# Engineering an antibody Fv against a Nocardiaceae protein

The target is a pyridoxamine 5'-phosphate oxidase N-terminal domain-containing protein from Nocardiaceae.

Target sequence: MTWNDLATSKYALLTTYKKDGTPVGTPVWVAPDGDRILIWTTRESWKVRRMRRDPRVLLQECDNRGRTVGTEVHTGTATILDADGTRHVRDTVASKYGVLGALAIRGHRLLRGAEASVGIAIAERGS

Starting Fv, numbered sequentially along each chain: VH: QITLKESGPTLVKPTQTLTLTCTFSGFSVSSPGVVVSWIRQPPGKALEWLALIDSKDKTNNNPSLKSRLTVTKDTSKNQVVLTMTNMDPVDTATYYCARLSTSLSFAYWGQGTLVTVSS VL: DIQMTQSPSSLSTSVGDRVTITCRASQGILTGVAWYQQKPGKAPKLLIYETSKLQSGVASRFSGSGSGTDFTFTISSLQPEDVATYFCQQLSPLGITFGQGTKLEIK

Computed backbone of the complex, before any changes:
Amino acid sequence: MTWNDLATSKYALLTTYKKDGTPVGTPVWVAPDGDRILIWTTRESWKVRRMRRDPRVLLQECDNRGRTVGTEVHTGTATILDADGTRHVRDTVASKYGVLGALAIRGHRLLRGAEASVGIAIAERGS
Amino acid sequence: QITLKESGPTLVKPTQTLTLTCTFSGFSVSSPGVVVSWIRQPPGKALEWLALIDSKDKTNNNPSLKSRLTVTKDTSKNQVVLTMTNMDPVDTATYYCARLSTSLSFAYWGQGTLVTVSS
Amino acid sequence: DIQMTQSPSSLSTSVGDRVTITCRASQGILTGVAWYQQKPGKAPKLLIYETSKLQSGVASRFSGSGSGTDFTFTISSLQPEDVATYFCQQLSPLGITFGQGTKLEIK
């Protein structure tokens, strides 16, 4: 299972770290963007706060409950995107998930405004 | 007045293909922004979303069932059709069609049709 | 897909009592939650949409609130006609999911 295969999966388990080093696994939706994996999520969430402090993350394929599928773990570096980058992530998610993706994006913007969500780009950490 | 009505067989045998039709009144299935969904409910259990189709024939299927489901639209008859292959007794349920609103909720439902899968 | 877990699974209480039902999502909900009432042999009826907005024609004793993963549905003063099963619902890019339901009865 490659990084590119993971980028096309329905779910990935995103591991972020608390201040004391404790790992926290969260299932997230992923979308491919060249060499990067994109995540669309709530700006005010614990996973985003953790990635702002420590951008080192792990990604694994998982099911919808966060149970890992297979054994390969990928290391990555998270970047919290600005407004333009977040817009790109929303467009990419809408393209990947079809009617439901478009509806979710539109509904979130109408309900909460564009600033309530944020895009995250994860670059694979080498070696 | 907006109404939806499911029609089709009430009894199918295991391995058969189920075909259900939803007929609409009071709106056109082709109107911009209209999204129609199929939803089922096994007796005494939770509702399960099956599939949806928008006004431009774009679809999404529940990933747990995706290879079994096909949703199509017949605009001349103002109908949406669900086809579900390889039926099994666990697929016994009441099948509904419902219209998804721009608020991402279902305000309009058909009455439902019970489909029993048995030998 | 996002799992919606309701609590409690059943509830028996008296006319006039305040009823509280919760849904917890396995992931944060970005698009709001809907709440439905379903009586035996009938299709679900939409009560609340976008977490807290009352559907047209629905009694004002019904309300909703919440954000993130935790959502609450409330009946301020239970009436005899409110005997039913209640479900939450979300929509996300991966699918539409419903809670398993809360059966509400009157003692």
């Amino acid at each position: 299972m490659t990084w590119n295969d993971l980028a096309t999966s329905k779910y990935a388990l995103l591991t972020t770290y608390k201040k004391d080093g404790t790992p926290v696994g969260t299932p997230v939706w992923v979308a491919p963007d060249g060499d990067r994996i994109l995540i669309w999520t709530t700006r005010e969430s614990w996973k985003v706060r953790r990635m702002r402090r420590d951008p080192r993350v792990l990604l694994q394929e998982c099911d919808n409950r966060g149970r890992t599928v297979g054994t390969e773990v990928h290391t990555g570096t998270a970047t919290i995107l600005d407004a333009d980058g977040t817009r790109h992530v929303r467009d990419t998610v809408a393209s990947k998930y079809g009617v439901l993706g478009a509806l979710a994006i539109r509904g979130h913007r109408l309900l909460r405004g564009a600033e309530a969500s944020v895009g995250i780009a994860i670059a694979e950490r080498g070696s | 007045q907006i109404t939806l009505k499911e029609s089709g067989p009430t009894l199918v045998k295991p391995t058969q293909t189920l075909t259900l039709t939803c007929t609409f009144s009071g709106f056109s299935v082709s109107s911009p922004g209209v999204v129609v969904s199929w939803i089922r409910q096994p007796p005494g259990k939770a509702l399960e979303w099956l599939a949806l189709i928008d006004s431009k024939d774009k679809t999404n299927n529940n990933p747990s069932l995706k290879s079994r489901l096909t949703v199509t639209k017949d605009t001349s008859k103002n109908q949406v059709v669900l086809t579900m292959t390889n039926m099994d007794p666990v697929d016994t349920a009441t099948y509904y069609c419902a219209r998804l609103s721009t608020s991402l909720s279902f305000a309009y439902w058909g009455q439902g049709t019970l489909v029993t899968v048995s030998s | 897909d996002i799992q919606m877990t309701q609590s409690p699974s059943s509830l028996s209480t008296s006319v006039g009592d305040r009823v509280t039902i919760t849904c917890r999502a396995s992931q944060g909900i970005l698009t709001g939650v809907a709440w439905y009432q379903q009586k035996p042999g009938k299709a679900p009826k939409l009560l609340i949409y976008e977490t807290s907005k009352l559907q047209s024609g629905v009694a004002s004793r019904f309300s909703g609130s919440g954000s993130g993963t935790d959502f609450t549905f409330t009946i301020s003063s239970l009436q005899p006609e409110d005997v039913a099963t209640y479900f939450c619902q979300q929509l996300s890019p991966l699918g539409i999911t419903f809670g398993q339901g809360t059966k509400l009865e009157i003692k």

Every structure and binding outcome described here is a computational prediction, not a measurement.

## Mutant 1

Changing light glutamate 50 to aspartate, in CDR-L2, greatly improves predicted binding over the starting design. The glutamate only grazes target Leu111, whereas the aspartate rests against it and forms a salt bridge with target Arg112. Since the charge is the same, the shorter side chain probably places its carboxylate better. This mutant becomes the template, the design on which further changes are made and judged.

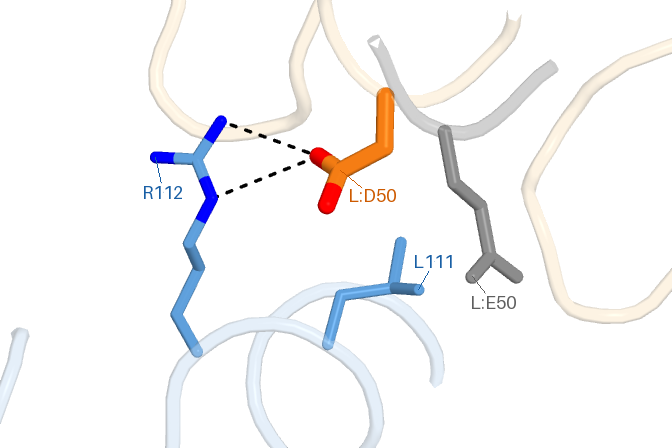
Light glutamate 50 (gray) to aspartate (orange), with target Leu111 and Arg112 (blue). The close-ups each come from a single predicted structure, whose polar contacts are dashed; the description keeps to bonds found in a majority of the models.

## Mutant 2

Light aspartate 50 to tyrosine is paired with light serine 92 to glycine in CDR-L3, and predicted binding is weaker. The tyrosine still meets target Leu111 but has no charge to pair with Arg112. Light position 92 makes little contact either way, so the lost salt bridge is the likelier cause.

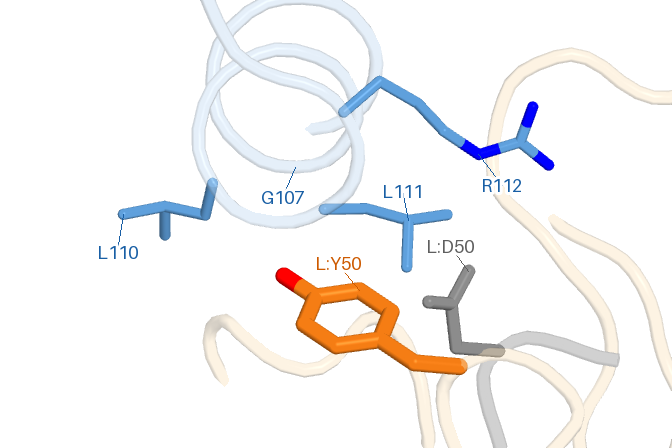
Light aspartate 50 to tyrosine, with target Leu110, Leu111 and Arg112.

## Mutant 3

Light threonine 51 to leucine, in CDR-L2, leaves predicted binding essentially unchanged. Both side chains merely brush target Arg112, so the added hydrophobic bulk seems to find nothing to cover. The template keeps its threonine.

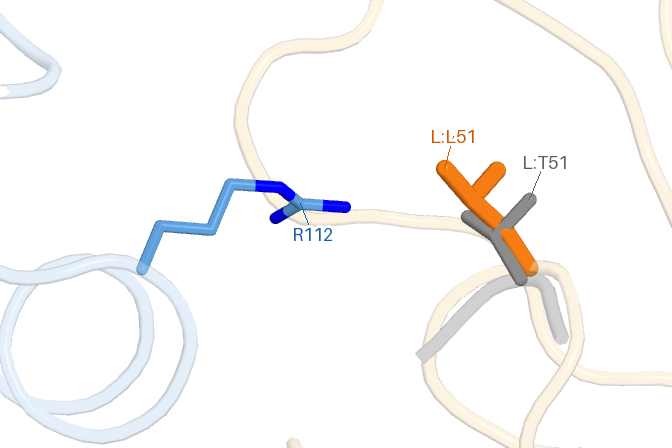
Light threonine 51 to leucine, with target Arg112.

## Mutant 4

The light chain takes three changes: glutamine 27 to threonine in CDR-L1, aspartate 50 to valine, and leucine 91 to valine in CDR-L3. The combination is strongly disfavored by the calculation. Light Thr27 largely withdraws from target Tyr11 and Pro27, and light Val91 from target Leu100 and Ala104, as shorter side chains might. The salt bridge to target Arg112 also disappears, and any of these losses could contribute.

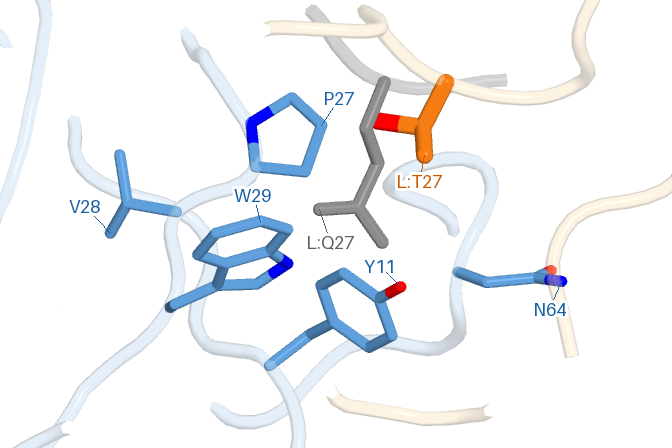
Light glutamine 27 to threonine, with target Tyr11, Pro27 and Asn64.

## Mutant 5

With heavy asparagine 60 to valine in CDR-H2 and light serine 92 to phenylalanine, predicted binding is about the same. The valine stays against target Val99 and Leu100 but gives up hydrogen bonds to the target backbone, while the phenylalanine reaches target Trp29. The loss and gain may cancel, or both may matter little. Neither change is kept.

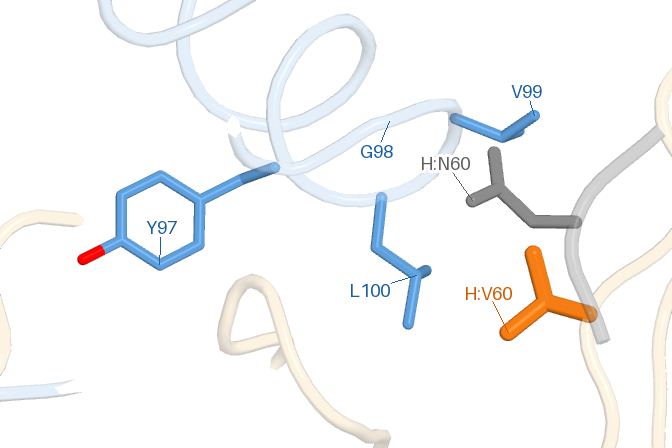
Heavy asparagine 60 to valine, with target Tyr97, Val99 and Leu100.

## Mutant 6

This mutant combines heavy valine 35 to isoleucine in CDR-H1, light leucine 30 to tyrosine in CDR-L1, and light proline 93 to phenylalanine in CDR-L3. The set is expected to enhance affinity, and all three changes enter the template.

Light Phe93 keeps the proline's contacts with target Trp29, Val93, Tyr97, Gly101 and Ala104 and extends to Trp40 and Ile105, apparently filling a hydrophobic pocket more completely. Light Tyr30 retains target Trp40 and Thr41, adds Trp29 and Thr42, and hydrogen-bonds to Lys47. Heavy Ile35 reaches target Val99 as well as Leu103. This comparison alone cannot divide the credit.

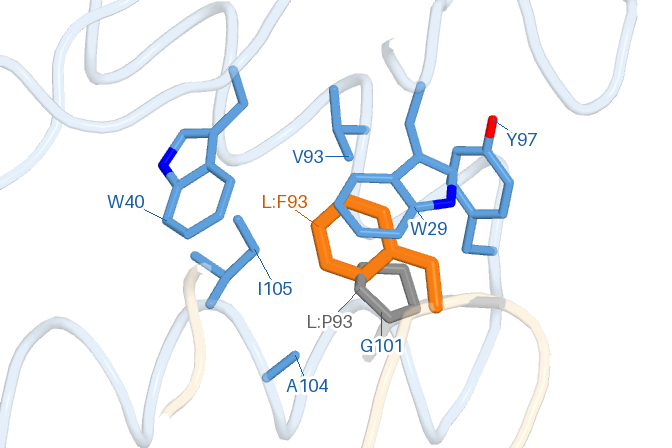
Light proline 93 to phenylalanine, with target Trp29, Trp40, Tyr97 and Ile105.

## Mutant 7

Heavy aspartate 54 to glutamate (CDR-H2), light lysine 53 to glycine (CDR-L2) and light leucine 94 to tyrosine (CDR-L3) together make predicted binding much weaker. Either acid touches target Val99, but the glycine loses the lysine's hydrogen bond to the backbone of target Leu111. The tyrosine trades contact with target Tyr97 for a hydrogen bond to Tyr11. Heavy Thr102 in CDR-H3 also leaves target Arg106 and Leu110, so the cost may be spread across the interface.

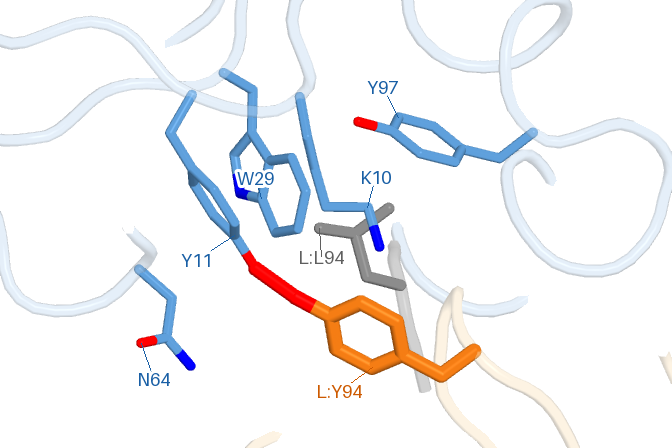
Light leucine 94 to tyrosine, with target Lys10, Tyr11 and Tyr97.

## Mutant 8

A mutant carrying heavy aspartate 54 to phenylalanine and light aspartate 50 to glycine is far less likely to bind, by the model. The phenylalanine finds no partner beyond target Val99, which the aspartate already touches. The glycine loses the salt bridge to target Arg112 and most contact with Leu111, which is the more evident explanation.

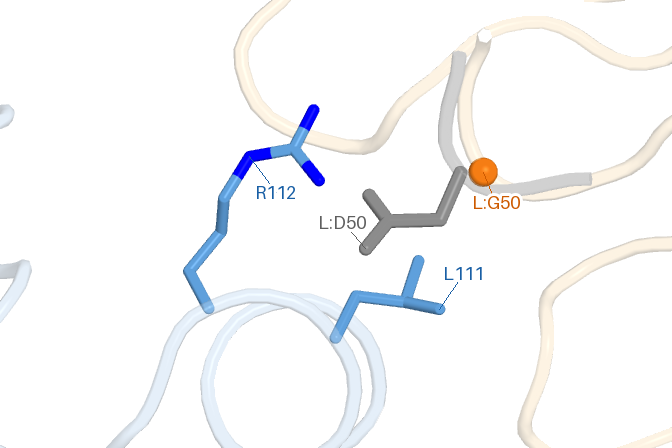
Light aspartate 50 to glycine, with target Leu111 and Arg112.

## Mutant 9

When heavy isoleucine 35 to methionine accompanies light aspartate 50 to leucine, predicted binding is reduced. The methionine holds target Leu103 but not Val99. Light Leu50 lies against target Leu110 instead of Leu111 and Arg112, and this hydrophobic contact seems a poor substitute for the charge pair, although either change could be responsible.

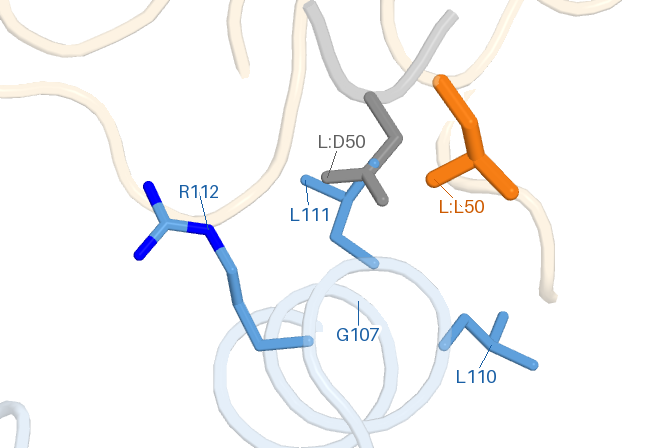
Light aspartate 50 to leucine, with target Leu110, Leu111 and Arg112.

## Mutant 10

Heavy isoleucine 35 to valine restores the starting residue and is disfavored by the calculation. One carbon smaller, valine touches target Leu103 but no longer Val99, and heavy Thr102 loses target Arg106. Because the change is made alone, it shows that the isoleucine contributes to mutant 6, probably through a snugger fit.

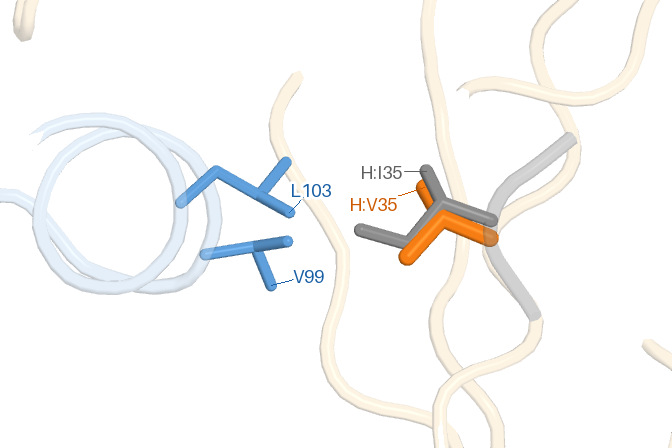
Heavy isoleucine 35 to valine, with target Val99 and Leu103.

## Mutant 11

Heavy asparagine 60 to lysine is made together with light serine 92 to asparagine. Predicted binding is stronger, and both changes join the template. The lysine remains against target Leu100 but lacks the hydrogen bonds to the backbone of target Val99 and Leu100. Light Asn92 touches target Trp29, as the serine does in the preceding template. These contacts do not explain the gain.

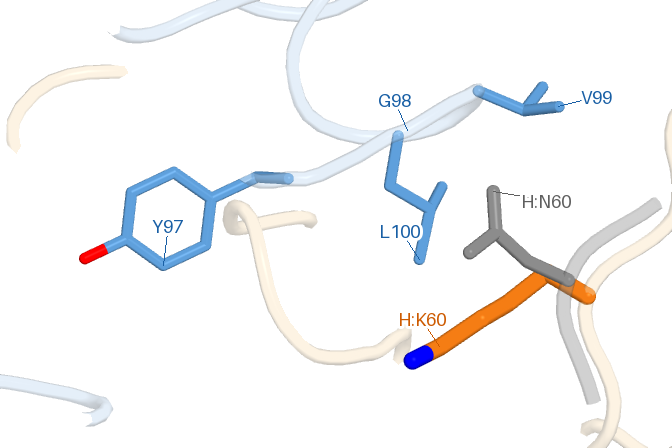
Heavy asparagine 60 to lysine, with target Val99 and Leu100.

## Mutant 12

Heavy isoleucine 35 to valine, heavy leucine 52 to tyrosine in CDR-H2, and light glutamine 27 to valine are together expected to reduce affinity sharply. Light Val27 adds target Tyr11, Trp29 and Asn64 to its contact with Pro27, and heavy Tyr52 keeps target Val99 and Leu100. However, heavy Val35 scarcely reaches target Leu103, and heavy Trp49 loses target Leu100. Heavy Val35 is already unfavorable alone, and the bulky tyrosine may further disturb the neighboring fit.

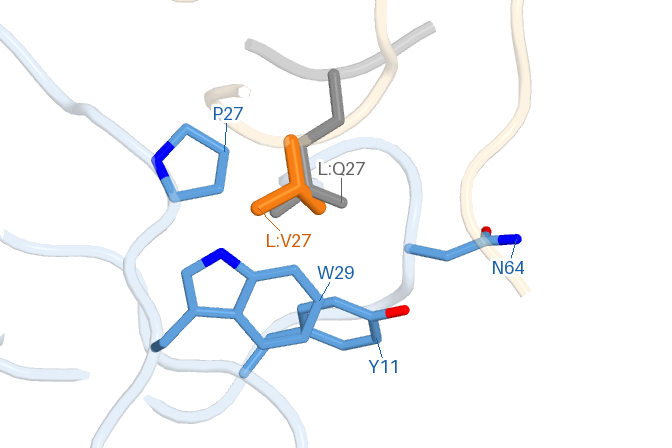
Light glutamine 27 to valine, with target Tyr11, Pro27, Trp29 and Asn64.

## Mutant 13

Light phenylalanine 93 to tyrosine and light leucine 94 to arginine alter adjacent CDR-L3 positions. Predicted binding is greatly reduced. The tyrosine leaves the hydrophobic pocket and hydrogen-bonds to target Tyr11, the arginine loses target Lys10, Tyr11, Trp29 and Tyr97, and the Fv shifts on the target. Burying a hydroxyl or a charge is costly, which may explain the displacement.

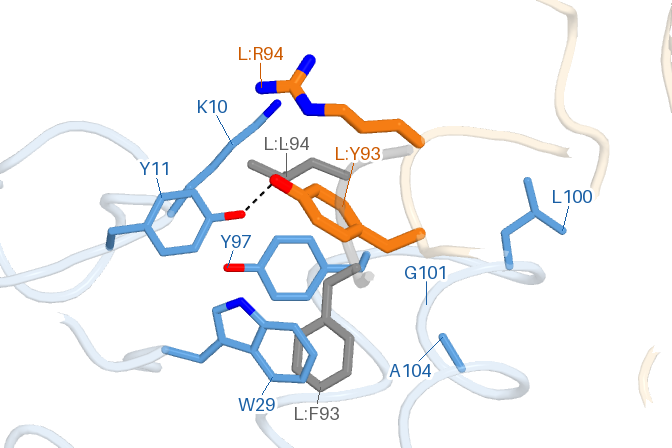
Light phenylalanine 93 to tyrosine and leucine 94 to arginine, with target Tyr11, Trp29 and Tyr97.

## Mutant 14

Heavy leucine 52 to arginine, on its own, makes the Fv much less likely to bind, by the model. The leucine sits against target Val99 and Leu100, a nonpolar patch that is presumably inhospitable to a long, charged side chain. The mutant cannot be placed reliably on the target, so its contacts are unknown.

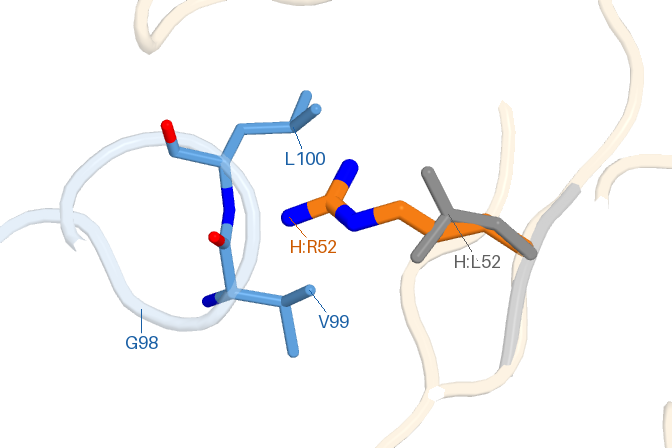
Heavy leucine 52 to arginine, laid onto the template's pose, with target Gly98, Val99 and Leu100.

## Mutant 15

Light threonine 31 to tyrosine, in CDR-L1, weakens predicted binding. The threonine hardly engages the target, while the new ring meets target Trp40, Ala104 and His108. Yet neighboring light Tyr30 loses both target Trp40 and its hydrogen bond to Lys47. The two rings appear to compete for one surface, so new contacts come at the price of established ones.

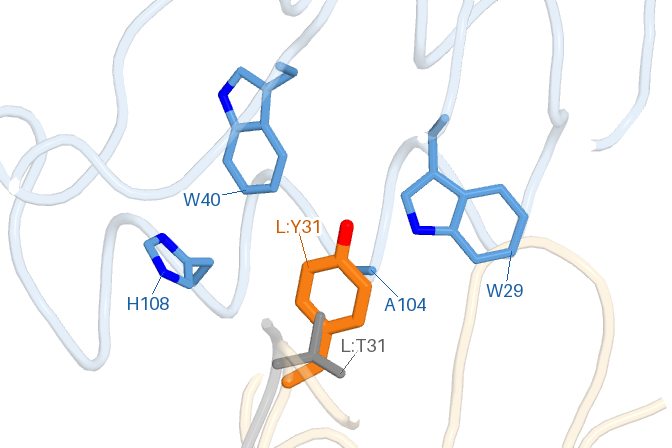
Light threonine 31 to tyrosine, with target Trp40, Ala104 and His108.

## Mutant 16

Heavy lysine 60 to asparagine and light phenylalanine 93 to proline both restore starting residues. The calculation strongly disfavors the pair. The asparagine recovers hydrogen bonds to the backbone of target Val99 and Leu100, but the proline falls short of target Trp40, Val93 and Ile105. An underfilled pocket is a plausible cause, though removing the lysine may also count.

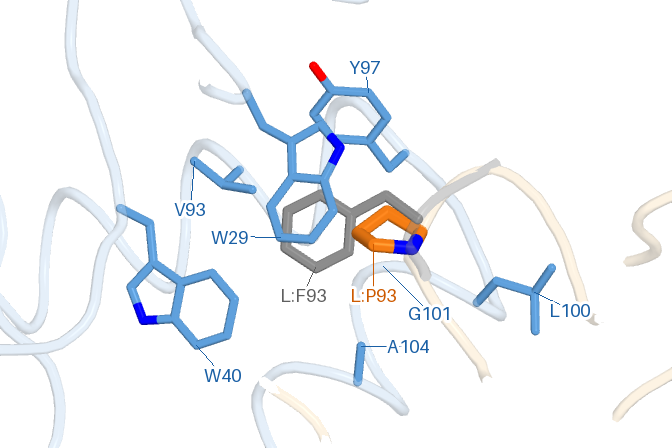
Light phenylalanine 93 to proline, with target Trp29, Trp40, Val93 and Tyr97.

## Mutant 17

Heavy threonine 102 to alanine is combined with light phenylalanine 93 to isoleucine and light leucine 94 to histidine. Predicted binding is far weaker. The alanine loses the threonine's hold on target Arg106 and Leu110, the isoleucine retains only target Trp29, Tyr97 and Gly101, and the histidine loses target Trp29. Each change thins the interface, and none can be blamed separately.

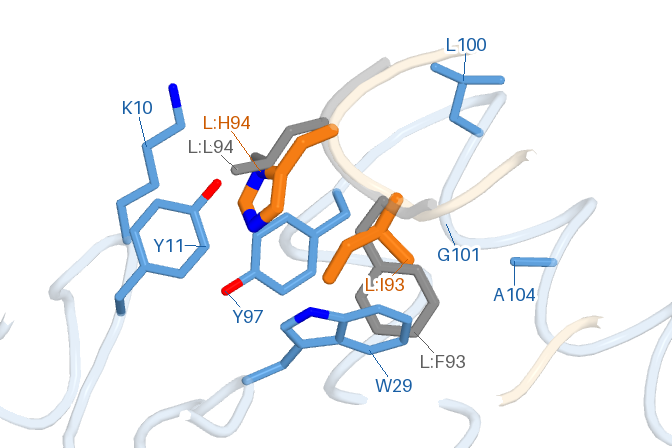
Light phenylalanine 93 to isoleucine and leucine 94 to histidine, with target Tyr11, Trp29 and Tyr97.

## The resulting design

The best design is mutant 11, whose predicted binding is much stronger than that of the starting Fv. It carries heavy Ile35 and Lys60 with light Tyr30, Asp50, Asn92 and Phe93.

Final sequence: VH: QITLKESGPTLVKPTQTLTLTCTFSGFSVSSPGVIVSWIRQPPGKALEWLALIDSKDKTKNNPSLKSRLTVTKDTSKNQVVLTMTNMDPVDTATYYCARLSTSLSFAYWGQGTLVTVSS VL: DIQMTQSPSSLSTSVGDRVTITCRASQGIYTGVAWYQQKPGKAPKLLIYDTSKLQSGVASRFSGSGSGTDFTFTISSLQPEDVATYFCQQLNFLGITFGQGTKLEIK

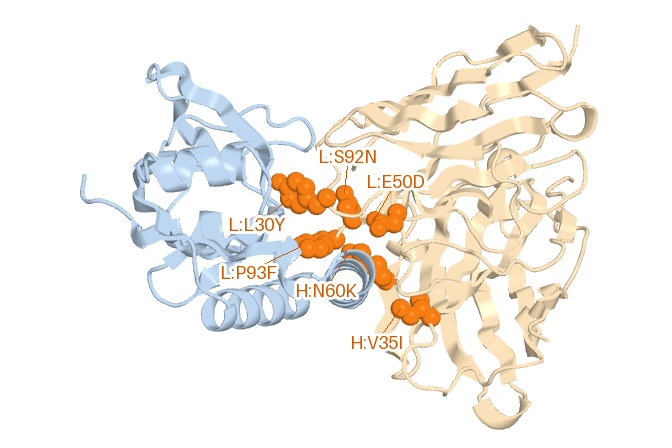
The final complex, with the target pale blue, the binder pale orange and the side chains that differ from the start as orange spheres.

## What the target wants from a binder

The predictions favor a large, nonpolar ring at light position 93, in the pocket lined by target Trp29, Trp40, Tyr97 and Ile105. Beside it they favor light Leu94 and light Tyr30, which combines aromatic contact with a hydrogen bond to target Lys47. The evidence for these three positions comes from combined changes.

Single changes support aspartate at light position 50, opposite target Arg112, and aliphatic heavy Ile35 and Leu52 along the helical patch of target Val99, Leu100 and Leu103. Heavy Lys60 and light Asn92 are favored as a pair, for reasons the contacts leave open.

The calculations argue against arginine at heavy position 52, a smaller residue at heavy 35, and a ring at light 31 that competes with its neighbor. They also disfavor every mutant that removes the charge at light 50 or replaces light Phe93 or Leu94. Overall, they favor a closely fitted hydrophobic surface with a well-placed salt bridge beside it.